Scientist: A methionine sits just beyond a run of proline-studded helix at this site on our target, an EthD family reductase from Planctomycetota bacterium.

The target sequence: MFRLTAVYPAADGAKFDWDYYTTKHFDLVREACGPHGLVAAGAVQCVPGPDGSSPPYVAVANIDFESAEKFAAAFPVAAPILMGDIPNFTTIQPIITVGPVHS

The starting 68-residue minibinder: PSEEEIARLIQEFIQKLQELRRPVFEKRAENGEGKKKGKKKIPPEAMEEMKRLAMELLRELQEELESD

The predicted pose of the binder on its target:
Amino acid sequence: MFRLTAVYPAADGAKFDWDYYTTKHFDLVREACGPHGLVAAGAVQCVPGPDGSSPPYVAVANIDFESAEKFAAAFPVAAPILMGDIPNFTTIQPIITVGPVHS
Amino acid sequence: PSEEEIARLIQEFIQKLQELRRPVFEKRAENGEGKKKGKKKIPPEAMEEMKRLAMELLRELQEELESD
Repeated sequence: MFRLTAVYPAADGAKFDWDYYTTKHFDLVREACGPHGLVAAGAVQCVPGPDGSSPPYVAVANIDFESAEKFAAAFPVAAPILMGDIPNFTTIQPIITVGPVHS
Repeated sequence: PSEEEIARLIQEFIQKLQELRRPVFEKRAENGEGKKKGKKKIPPEAMEEMKRLAMELLRELQEELESD
């Protein structure tokens, strides 16, 4: 399994529209990547720490593909679409990493 | 082609796409503060460059995957 992780760092005054993100943005993910071995797409809404401190990230998303080859076939075409949609739900620029999943 | 090679090429591609967006945010202070909403859309020129880079990467990945 090959995973893309998108991390949205917390920033003062930044907005994150969870309704848009979990519906419309992930609809784009499924439309663009679904034909190419998409296994799962989801995100964690990060909560404050036990001391009430703000979390370092507001959201962490994981997008899983069957293989690196399936990911490589889908992601270059999907990426401009998905990254072009980011301003519709947040001003935060995500930190994006990719790699094999060890389990 | 190994999963590490694919990951490296994809990470470079992502970095290039994110750099295409970064100059827009850097010029925010000079463009003035006309609207509180800020910039909601990627400029058309940046979107076209992102698409060109995507096609270039697909060609590179295709060549590596076809190697015996």

How do they meet?

Colleague: The binder's first helix lies across target F75 and M83 and the neighboring strand, while its third covers target P76 and P80. All structures and binding effects here are computed, not measured in a laboratory.

Scientist: What do M50->V and L57->W do in the binder's third helix?

Colleague: That variant is far less likely to bind, by the model. M50 rests on target P80 and L57 on target P76. A shorter branched chain and a bulky ring may fit these prolines poorly, but with no reliable pose, neither can be singled out.

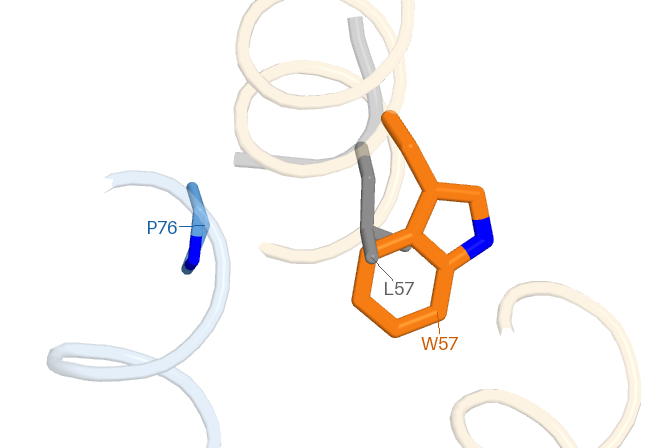
Binder L57->W beside target P76, with the old side chain gray, the new one orange and target residues blue. The close-ups each come from a single predicted structure, whose polar contacts are dashed; some don't hold up in repeat predictions, and the text doesn't count them.

Scientist: And L57->A alone?

Colleague: It is predicted to diminish binding. The binder's placement becomes uncertain; alanine may be too short to cover target P76.

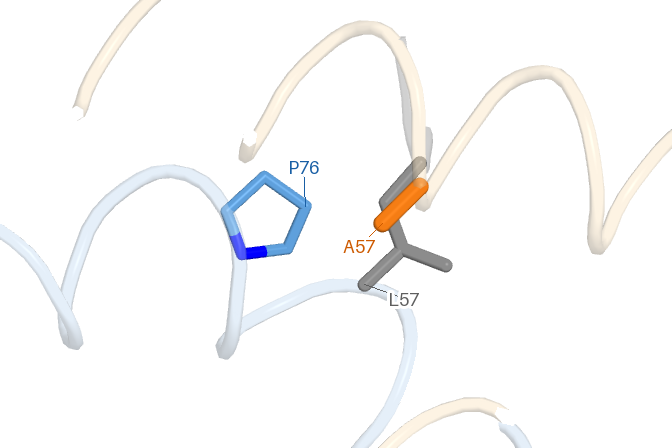
Binder L57->A beside target P76.

Scientist: What about F13->V in the first helix, with M47->S in the third?

Colleague: Predicted binding falls. F13 spans target F75, P76 and A79, and M47 meets target P80. Both replacements remove nonpolar surface, a plausible cost, though no dependable pose emerges.

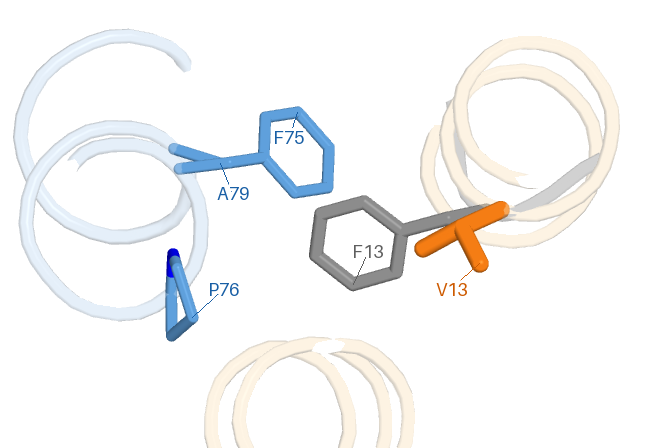
Binder F13->V with target F75, P76 and A79.

Scientist: M50->L by itself?

Colleague: The model rates it less likely to bind and cannot settle on a pose. Leucine is also hydrophobic, so methionine's reach and flexibility may matter at target P80.

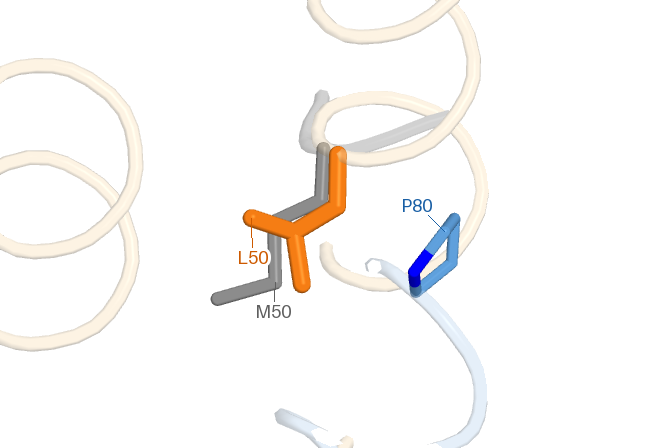
Binder M50->L beside target P80.

Scientist: How about K40->V in the second helix, with L57->M?

Colleague: The pair is predicted to diminish binding. K40 only grazes target P87 and N88, whereas L57 sits against target P76. That casts suspicion on L57->M, but the new placement is too uncertain to tell.

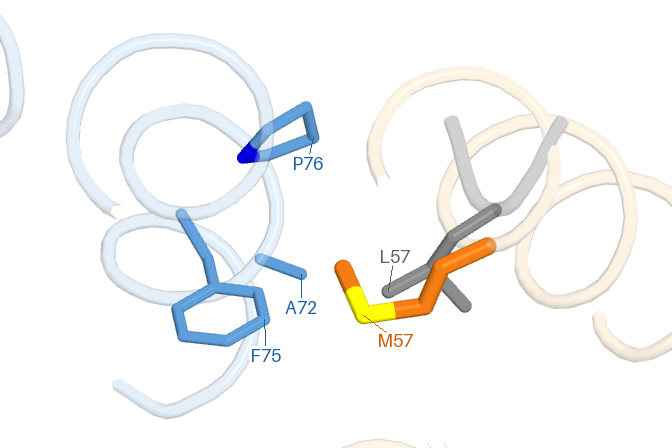
Binder L57->M with target A72, F75 and P76.

Scientist: L17->H in the first helix, with K41->E in the loop?

Colleague: This variant is less likely to bind, by the model. K41 has no stable contact, while L17 lies against target A79 and M83, a greasy patch that may disfavor polar histidine. There is no trustworthy pose to confirm that.

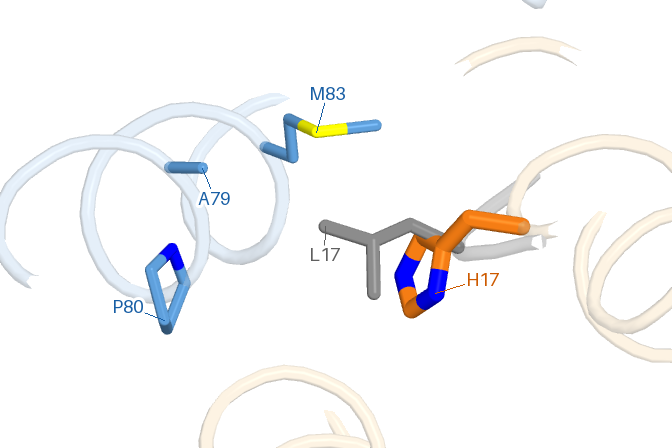
Binder L17->H with target A79, P80 and M83.

Scientist: And I14->L with L17->Y?

Colleague: These are predicted to diminish binding, and the pose is unresolved. I14 fits against target F75 and I96. Altered branching there, or a large ring by target M83, could spoil the fit.

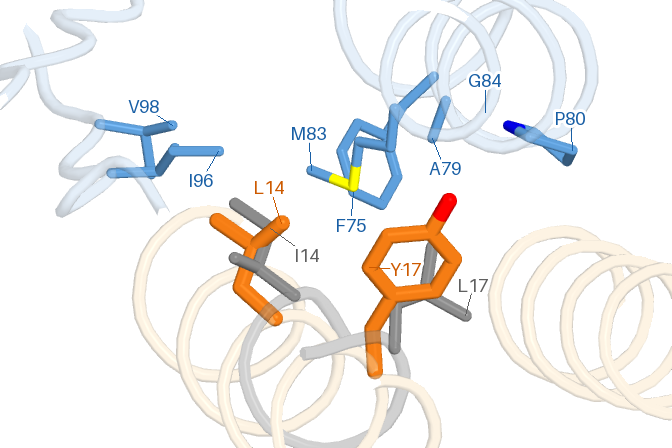
Binder I14->L and L17->Y near target F75, A79, M83 and I96.

Scientist: What about R21->Q, further along that helix?

Colleague: It is predicted to boost binding and becomes the baseline. Arginine only brushes target M83, I86, P87 and Q93. The shorter, neutral glutamine nestles against M83 and hydrogen-bonds to its backbone. Binder V24 and F25 also gain contact with target P87, and F25 with target I86, suggesting a closer fit.

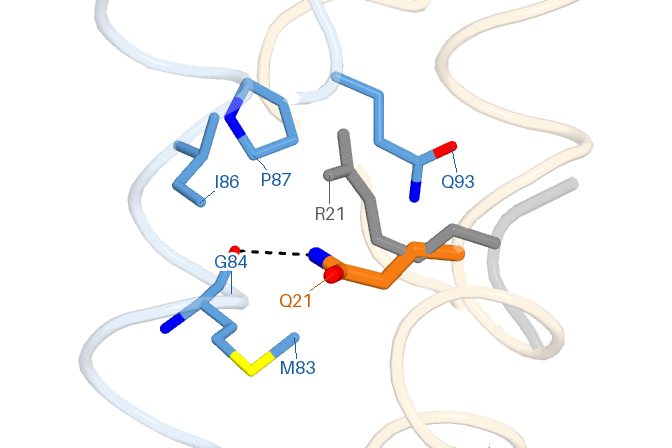
Binder R21->Q with target M83, I86, P87 and Q93.

Scientist: A46->M and L58->E, in the third helix?

Colleague: Together they make the binder more likely to bind, by the model, and both carry forward. Position 46 has no lasting target contact either way. E58 keeps target P76 but gives up V77, and binder L61 gains P76. These shifts don't clearly explain the gain.

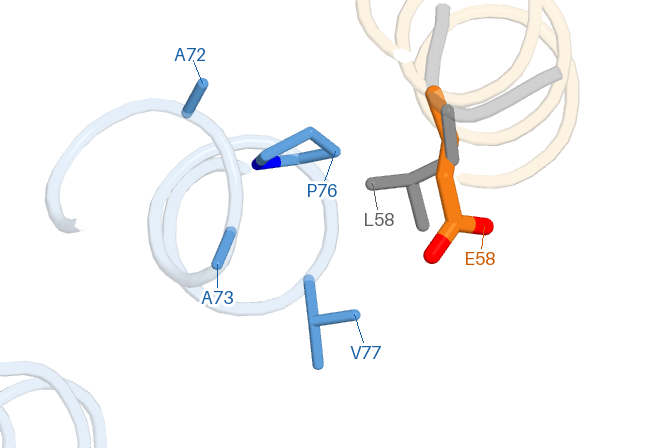
Binder L58->E near target P76 and V77.

Scientist: R28->L and A29->R, late in the first helix?

Colleague: The pair is predicted to boost binding and joins the baseline. L28 keeps contact with target P87 but loses arginine's hydrogen bond to its backbone and contact with target T91, which R29 now skims. Leucine may suit the proline ring, though neither replacement is isolated.

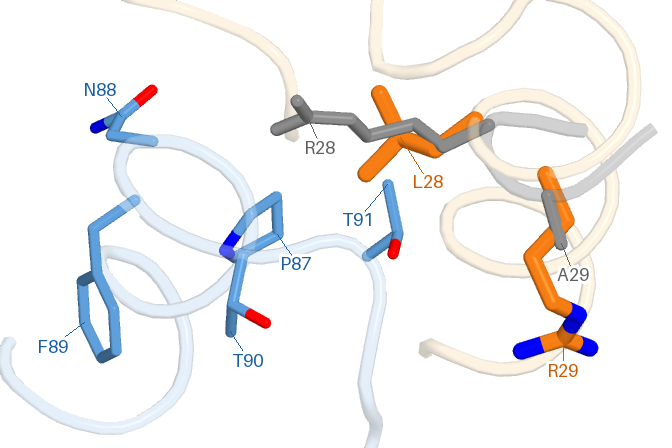
Binder R28->L and A29->R near target P87 and T91.

Scientist: Then R29->K?

Colleague: Predicted binding is essentially unchanged, so the baseline keeps arginine. Either positive side chain just skims target T91.

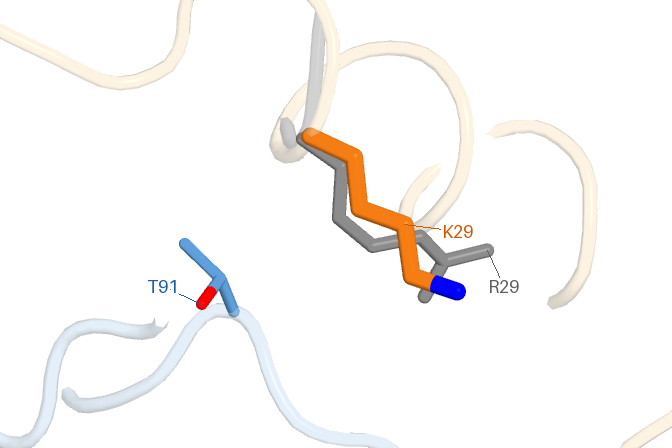
Binder R29->K beside target T91.

Scientist: K39->L in the second helix, with K41->R?

Colleague: The variant is about as likely to bind, by the model, and is not kept. Position 39 grazes target N88 either way. K41 by now touches target P87 and hydrogen-bonds to its backbone; R41 only brushes N88, so that bond seems dispensable.

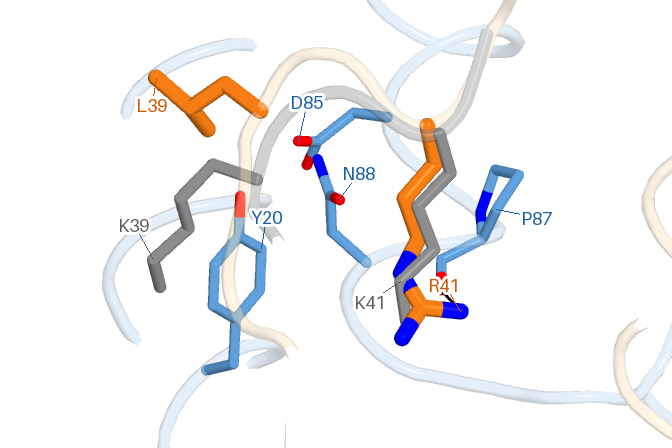
Binder K39->L and K41->R near target P87 and N88.

Scientist: M50->S with L61->R, both in the third helix?

Colleague: They are predicted to diminish binding sharply. S50 still touches target P80 and adds a hydrogen bond to the backbone of target P76, but R61 loses leucine's hold on target A72 and P76. The new bond apparently cannot replace the lost nonpolar cover.

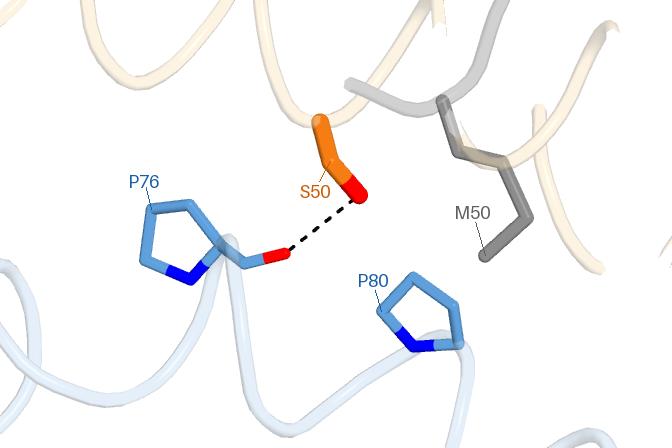
Binder M50->S with target P76 and P80, the old binder laid onto the new pose.

Scientist: I10->A, in the first helix?

Colleague: By the model, it is more likely to bind, and it becomes the baseline. Alanine keeps target F71 and F75 while releasing V98, and binder I6 gains target F2 and F71. A smaller side chain may let the helix settle against these rings.

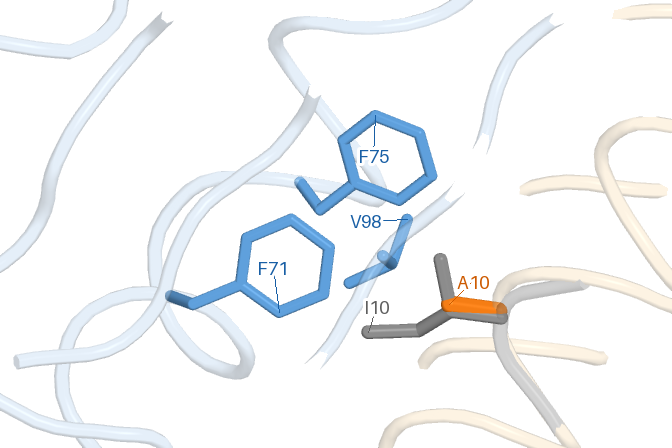
Binder I10->A with target F71, F75 and V98.

Scientist: Q18->L in that helix, with M50->L?

Colleague: Predicted binding drops steeply. L18 keeps target M83 and a main-chain hydrogen bond to target Q93, but loses glutamine's bond to the backbone of target P94. L50 leaves target P80, as do binder M47 and A54. Either loss could contribute, though M50->L is also unfavorable alone.

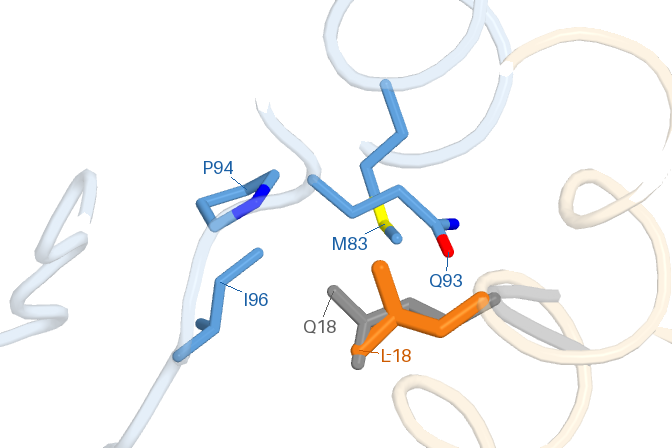
Binder Q18->L with target M83, Q93, P94 and I96.

Scientist: F13->I?

Colleague: It is predicted to diminish binding. Isoleucine keeps target F75 but misses A79, and binder I6 and A10 lose aromatic contacts, despite gains elsewhere. The broad phenyl ring probably bridges this patch better.

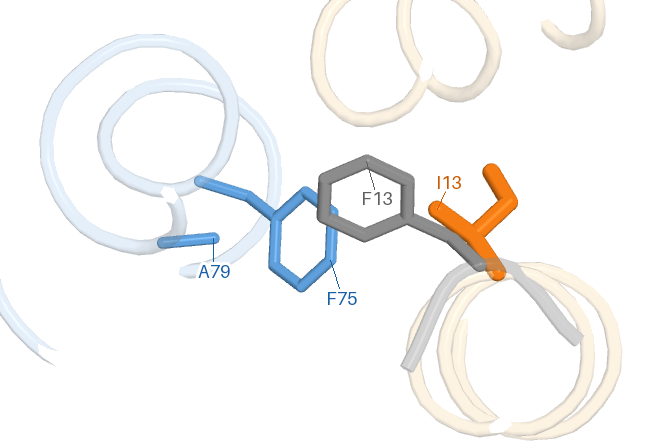
Binder F13->I with target F75 and A79.

Scientist: And F25->R, in the same helix?

Colleague: That variant is much less likely to bind, by the model. F25 lies against target I86, P87, T91, I92 and Q93. Arginine keeps only Q93, adding a hydrogen bond to it, which seems a poor trade for filling a largely nonpolar hollow.

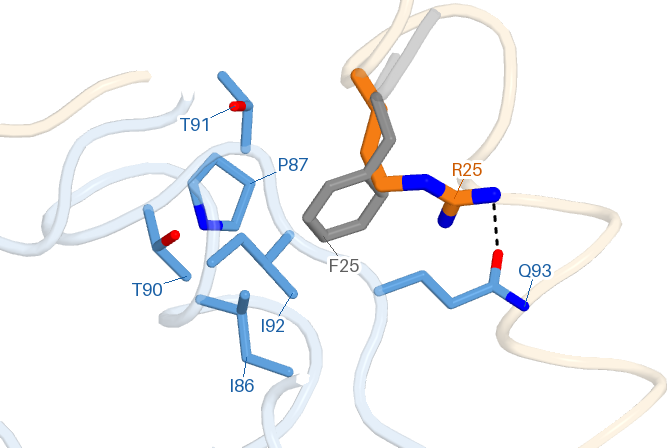
Binder F25->R with target I86, P87, T91, I92 and Q93.

Scientist: What about Q18->L with K51->N in the third helix?

Colleague: Predicted binding hardly moves, and the baseline stands. L18 again loses the bond to target P94, while position 51 grazes target P80 either way. This points to M50->L as the main cause of the earlier drop, unless N51 compensates.

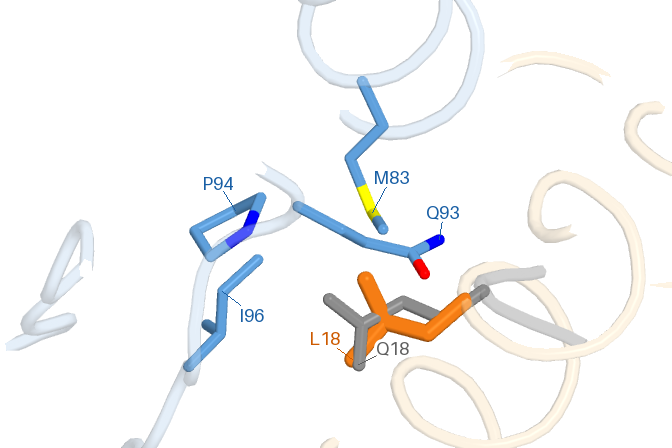
Binder Q18->L with target M83, Q93, P94 and I96.

Scientist: I6->L with L17->A, both in the first helix?

Colleague: The model finds it about equally likely to bind, so neither is kept. L6 retains target A68 but loses F2 and F71; A17 retains target M83 but loses A79. Binder Q21 gains contact with M83 and L57 with target F75, perhaps offsetting this.

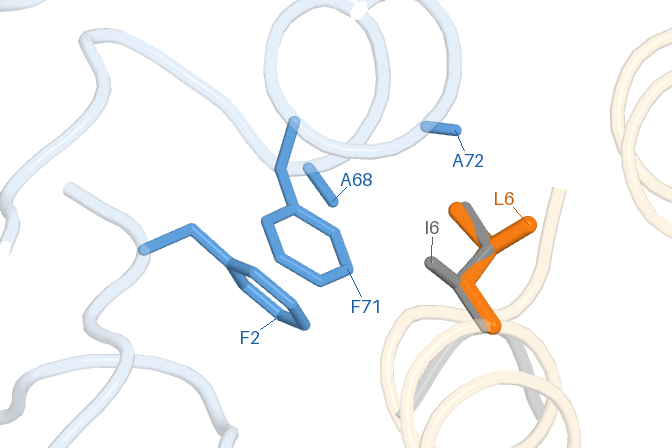
Binder I6->L with target F2, A68, F71 and A72.

Scientist: Which design comes out best?

Colleague: The one carrying I10->A, R21->Q, R28->L, A29->R, A46->M and L58->E. By the model, it is far more likely to bind than the start, with a confidently predicted interface.

Its sequence: PSEEEIARLAQEFIQKLQELQRPVFEKLRENGEGKKKGKKKIPPEMMEEMKRLAMELERELQEELESD

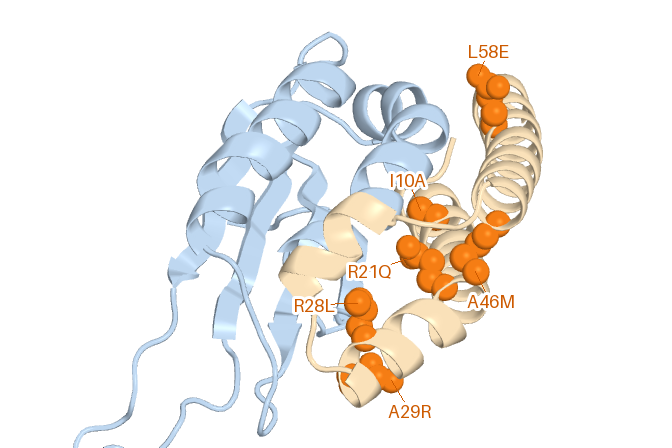
The final complex, with the target pale blue, the binder pale orange and side chains that differ from the start as orange spheres.

Scientist: So what does this target want from a binder?

Colleague: The predictions favor well-fitted nonpolar cover. On the first helix, that means small A10 against target F71 and F75, aromatic F13 across target F75 and A79, and aromatic F25 by target I86 and P87. Neutral Q21 supplies a hydrogen bond to the backbone of target M83. On the third helix, they favor flexible M50 on target P80 and leucines at 57 and 61 on target P76.

Binder positions 29, 39, 41 and 51 look more tolerant. The predictions argue against shrinking binder F13 or L57, putting leucine at 50, or trading F25's ring for a charge. They also caution against polar rings at 17 and arginine at 61, though those appear only alongside other replacements.